Target, a bacterial protein tyrosine phosphatase: MSQPSVLFVCLGNICRSPLAEAALRARAWEAGVAVTVDSAGTGDWHVGRPPDPRAQAVALANGLDISGYRARQVAAEDFARFGHIFALDPQNLKDLRRIQPARAVAEVGLLMDIVPGRKGTAVIDPYYGDEQDFEQAWADVSSAAEQIVRRFLR

Starting design, a 92-residue minibinder: QLPPFASRQEGLDDLQYHRGFSKSYYGRRGRKPLRIFMRIILRVLAGELRTAREIRRPYREFDRVARRAFPDDREKARHMRKALLELIRRAL

The site lay mostly on target loops, with aromatic residues (Trp45, His46, Tyr127, Tyr128), aliphatic ones (Leu11, Ile124) and acidic ones (Asp52, Asp89, Asp125), plus the helical Arg54 and Gln91. The binder met it through helix 1, helix 4 and its N-terminal loop. All structures and binding effects described here were computed and would need confirmation by experiment. Each mutant was built on, and compared with, the running best, initially the starting design.

## Mutant 1

Leu2→Phe changed a residue in the binder's N-terminal loop that lay against target Arg54. The variant was predicted to lose affinity. Phe2 touched the same arginine and found no new partner, so the larger ring apparently added bulk without benefit.

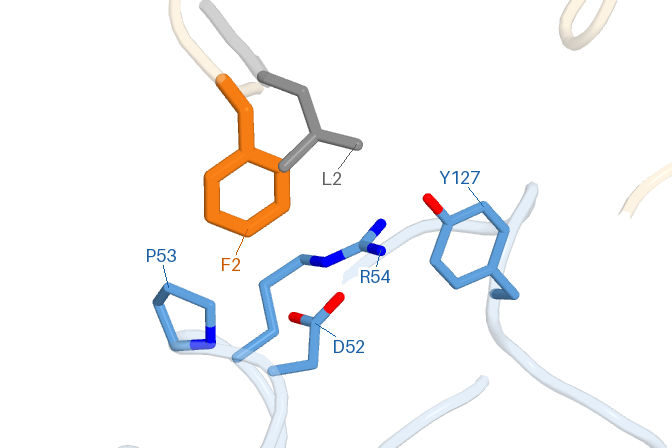
Leu2→Phe near target Asp52, Arg54 and Tyr127, with the old side chain in gray, the new one in orange and target residues in blue. The close-ups each come from a single predicted structure, whose polar contacts are dashed; the text follows the consensus of the predictions, so the two can differ.

## Mutant 2

Tyr17→Phe removed a hydroxyl from helix 1. Tyr17 had contacted target Leu11, Gly12, Trp45, His46, Tyr127 and Tyr128 and hydrogen-bonded to Asp125. The variant's predicted grip was far looser than before. No reliable binding pose emerged, suggesting that the hydroxyl's bond to Asp125 anchored the ring in its pocket.

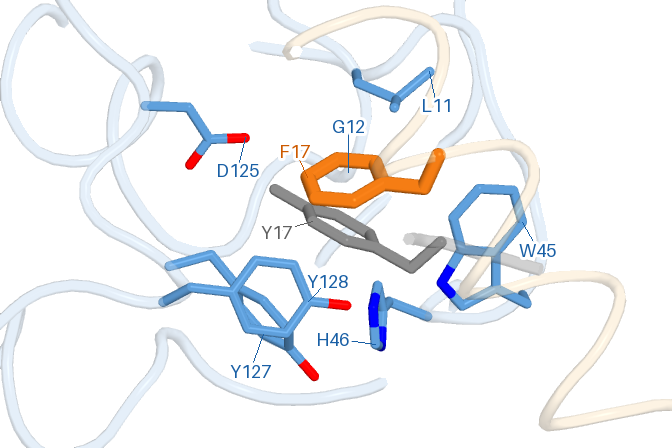
Tyr17→Phe among target Leu11, Trp45, His46, Asp125, Tyr127 and Tyr128.

## Mutant 3

Leu2→Arg placed a positive charge at the binder position touching target Arg54. The variant was predicted to perform far better than the running best and replaced it. Arg2 still lay against Arg54, but also packed against and hydrogen-bonded to target Tyr127. The reach and polar tip of arginine probably outweighed the repulsion between like charges.

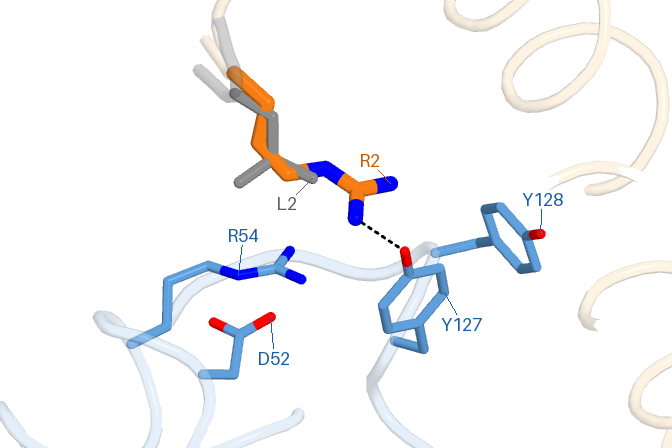
Leu2→Arg with target Asp52, Arg54, Tyr127 and Tyr128.

## Mutant 4

Asp13→Asn + Asp14→Tyr + Leu87→Phe altered helices 1 and 4. Asp13 had grazed target Trp45, Asp14 had hydrogen-bonded to Tyr127 and Tyr128, and Leu87 had rested on Tyr128. The computed call was greatly weakened binding. The complex could not be modelled with confidence. Loss of the Asp14 carboxylate was a plausible cause, although no substitution was isolated.

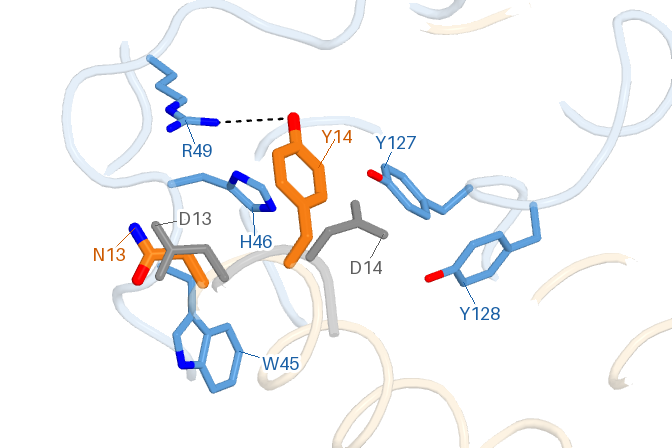
Asp13→Asn and Asp14→Tyr near target Trp45, His46, Arg49, Tyr127 and Tyr128.

## Mutant 5

Met38→Phe changed a helix 2 residue with no persistent target contact. Under this substitution, predicted binding was much worse. Phe38 also stayed clear of the target, so contacts did not explain the result; the rigid ring may have disturbed the binder's own fold.

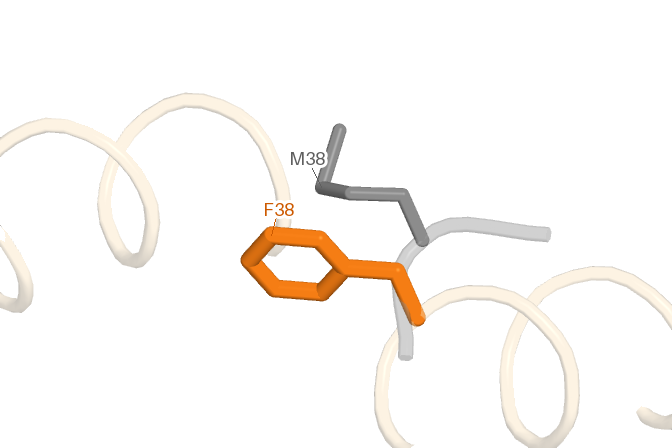
Met38→Phe, with no target residue close enough to be drawn.

## Mutant 6

His18→Ile changed a helix 1 residue that packed against target Tyr128 and hydrogen-bonded to it through the binder's backbone. The substitution was predicted to strengthen binding and was carried forward with Arg2. Ile18 kept both interactions, while binder Asp14 gained packing against Tyr128 and binder Lys82 formed a salt bridge with target Asp130. A nonpolar side chain probably suited the tyrosine ring better than histidine had.

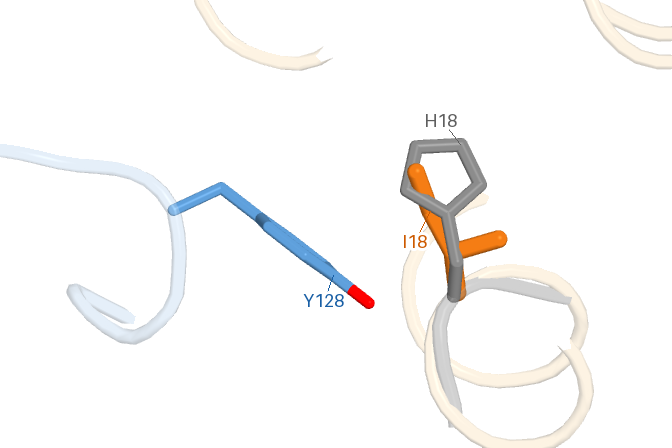
His18→Ile beside target Tyr128.

## Mutant 7

Met38→Phe, at the helix 2 position away from the target, was tested again, now alongside Ile18. The variant was predicted to lose much of its affinity. This time no dependable pose was found, consistent with an indirect effect through the fold.

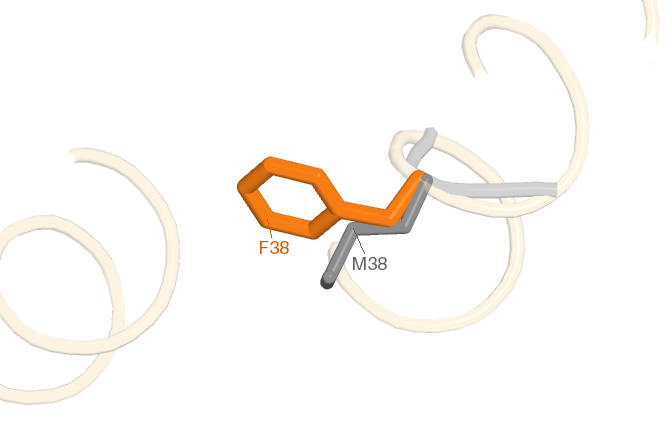
Met38→Phe laid onto the earlier design's pose, with no target residue near enough to be drawn.

## Mutant 8

Ile18→Phe + Leu87→Met + Leu92→Arg changed two binder residues resting on target Tyr128 and the C-terminal residue, which had no lasting contact. The modelled grip was about as tight as before, and the running best stood. Phe18 and Met87 still met Tyr128, and Arg92 found no partner. The Lys82 salt bridge, Asp14's packing on Tyr128 and a hydrogen bond from Arg2 to the Tyr127 backbone disappeared, so these were either minor or compensated.

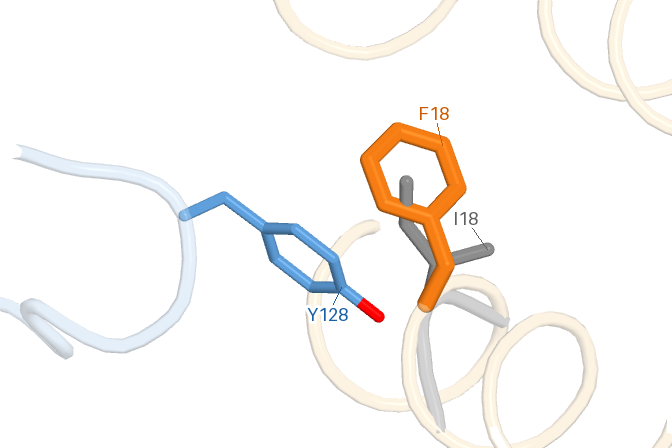
Ile18→Phe beside target Tyr128.

## Mutant 9

Phe21→Tyr added a hydroxyl to a helix 1 ring lying against target Asp125 and Tyr128. The variant was predicted to perform far worse than the running best. Tyr21 kept both contacts but gained no hydrogen bond. Its hydroxyl may have been crowded, or buried without a partner.

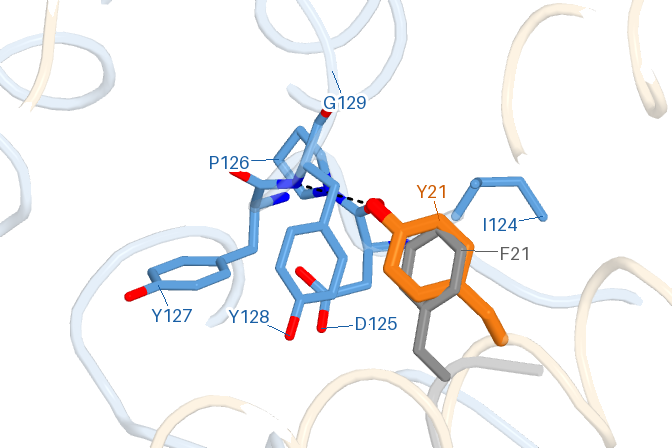
Phe21→Tyr beside target residues Ile124 to Gly129, with the old binder laid onto the new pose.

## Mutant 10

Gln16→Phe + Gly20→Ala + Lys82→Gln altered helices 1 and 4. Gln16 had rested on target Trp45, Gly20 had skimmed Leu11, and Lys82 had paired with Asp130. Binding was computed to be weaker than in the running best. Phe16 stayed on Trp45, Ala20 met Leu11 and Trp45, and Gln82 lost contact. Crowding near Trp45 or the missing charge could have been responsible.

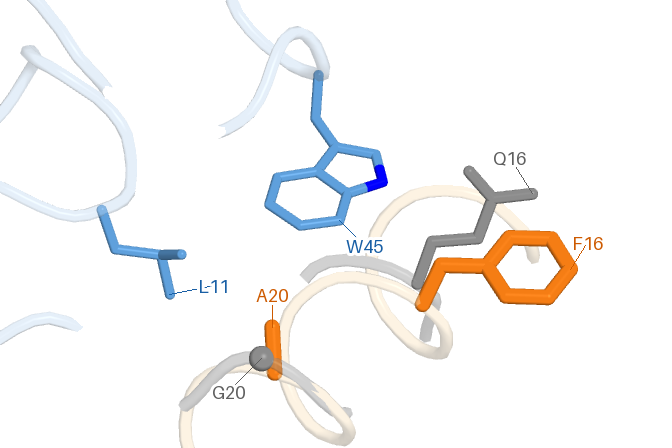
Gln16→Phe and Gly20→Ala with target Leu11 and Trp45.

## Mutant 11

Gly20→Trp + Tyr25→Trp + Lys82→Arg enlarged three binder side chains. Gly20 had lain at the edge of target Leu11, Tyr25 had packed against Ile124, and Lys82 had bridged to Asp130. Under these substitutions, expected binding was much worse. Trp20 met Leu11 and Trp45, and Trp25 spread over Ala122, Ile124 and Asp125. However, Arg82 only brushed Asp130, and binder Ser24 lost its hydrogen bond to target Asp89. The bulky rings may have pushed helix 1 out of place.

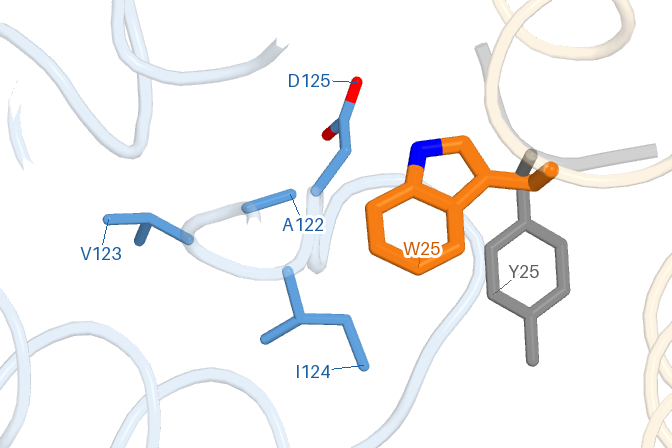
Tyr25→Trp with target Ala122, Val123, Ile124 and Asp125.

## Mutant 12

Ala83→Ile enlarged a helix 4 residue touching target Tyr128. The substitution was predicted to leave binding essentially unchanged and was not retained. Ile83 kept the contact, and binder Tyr17 gained packing against target Asp125. Meanwhile Leu87 left Tyr128, and the Lys82 salt bridge and an Arg2 hydrogen bond to Tyr127 were lost. Gains and losses appeared to cancel.

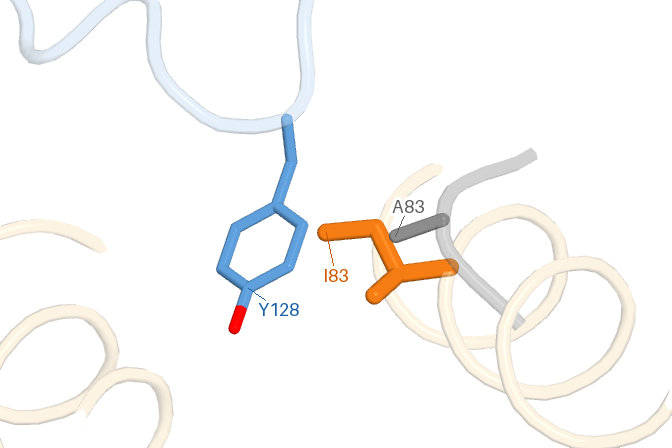
Ala83→Ile beside target Tyr128.

## Mutant 13

Arg2→Gln + Asp14→Tyr + Leu87→Met changed three interface residues. Arg2 had engaged target Arg54 and Tyr127, Asp14 had hydrogen-bonded to Tyr127 and Tyr128, and Leu87 had touched Tyr128. The variant's predicted affinity fell sharply. No credible pose was obtained. Met87 had been tolerated in mutant 8, so positions 2 and 14 were the likelier causes; mutant 4 had also contained Tyr14.

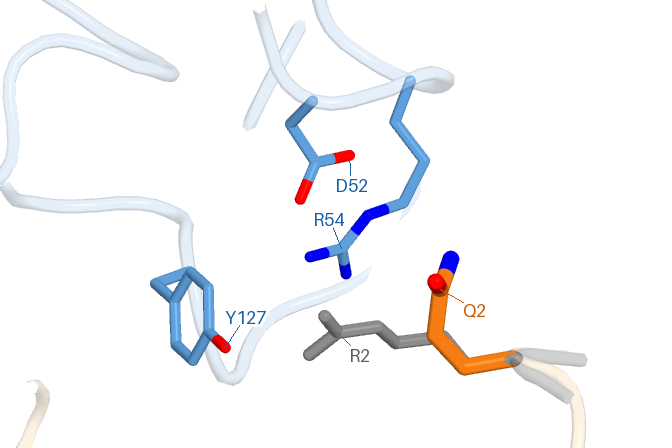
Arg2→Gln near target Asp52, Arg54 and Tyr127, with the variant laid onto the earlier design's pose.

## Mutant 14

Phe21→Leu put an aliphatic side chain in place of the helix 1 ring contacting target Asp125 and Tyr128. The predicted grip was far looser than before. The binder could not be placed reliably. Taken with mutant 9, this suggested a need for a flat aromatic ring with no polar tip.

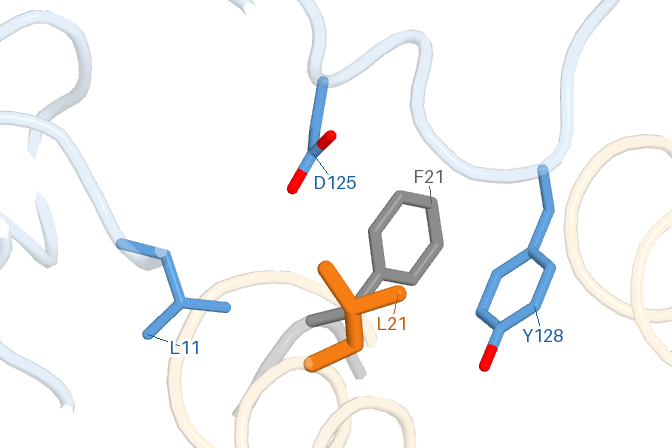
Phe21→Leu with target Leu11, Asp125 and Tyr128.

## Mutant 15

Arg2→Val + Asp13→Met + Phe21→Ile altered the N-terminal loop and helix 1. Arg2 had hydrogen-bonded to target Tyr127, Asp13 had grazed Trp45, and Phe21 had lain against Asp125 and Tyr128. The variant was predicted to perform far worse than the running best. Its pose was again uncertain. Losing the Phe21 ring might have sufficed, as in mutant 14, although the other substitutions could have contributed.

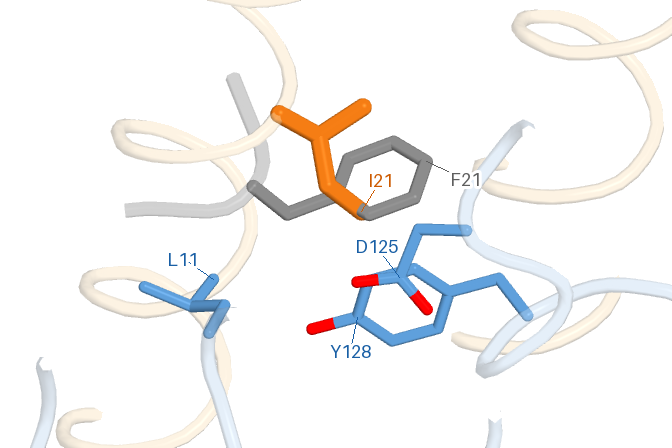
Phe21→Ile with target Leu11, Asp125 and Tyr128.

## Mutant 16

Ile18→Phe + Ala83→Ile + Leu87→Met changed three binder residues that all touched target Tyr128. The computed call was improved binding, and the variant became the running best. All three new side chains packed against Tyr128, and Tyr17 gained packing against Asp125, while the Lys82 salt bridge and Asp14's packing on Tyr128 were lost. These substitutions had brought no gain in mutants 8 and 12, so the benefit probably arose from their combination. Flexible Met87 may have kept its reach beside Ile83 where leucine could not.

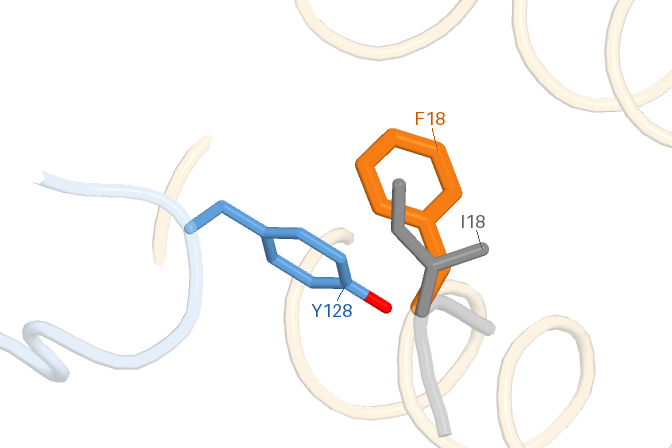
Ile18→Phe beside target Tyr128.

## Final design

Mutant 16 was the best design overall: QRPPFASRQEGLDDLQYFRGFSKSYYGRRGRKPLRIFMRIILRVLAGELRTAREIRRPYREFDRVARRAFPDDREKARHMRKILLEMIRRAL

It differed from the start by Leu2→Arg + His18→Phe + Ala83→Ile + Leu87→Met. Its interface was modelled with confidence, and its predicted binding was far better than that of the starting design.

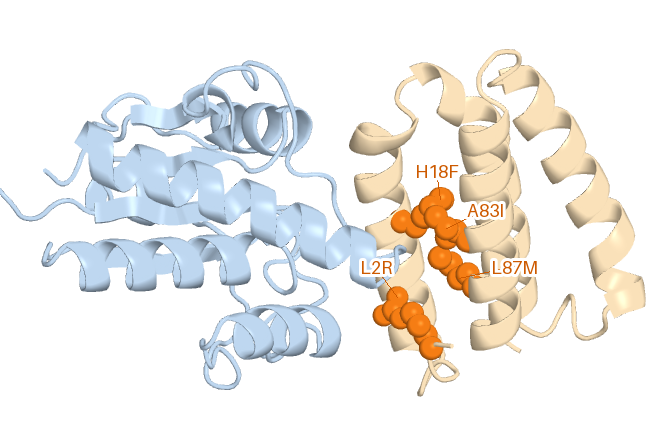
The final complex, with the target in pale blue, the binder in pale orange and the side chains that differ from the start as orange spheres.

## What the target wanted from a binder

The predictions favored an interface built around target Asp125, Tyr127 and Tyr128. Binder position 17 needed tyrosine, able both to fill the pocket and to hydrogen-bond to Asp125, and position 21 needed phenylalanine. Nonpolar side chains at 18, 83 and 87, best as Phe, Ile and Met together, enclosed Tyr128. Arginine was preferred at position 2 despite nearby target Arg54; it still packed against Tyr127 in the final model, although without its earlier hydrogen bonds. Asp14 bonded to both target tyrosines and appeared worth keeping, though it was never changed alone. Binder Gln16, Lys23, Ser24 and Tyr25 completed the interface at target Trp45, Gln91, Asp89 and Ile124, respectively, whereas the Lys82 salt bridge seemed dispensable.

The predictions disfavored removing the Tyr17 hydroxyl, adding a hydroxyl to Phe21 or making it aliphatic, and placing phenylalanine at position 2 or 38. Larger side chains at 16, 20 and 25 were also suspect, but only on evidence from combined substitutions.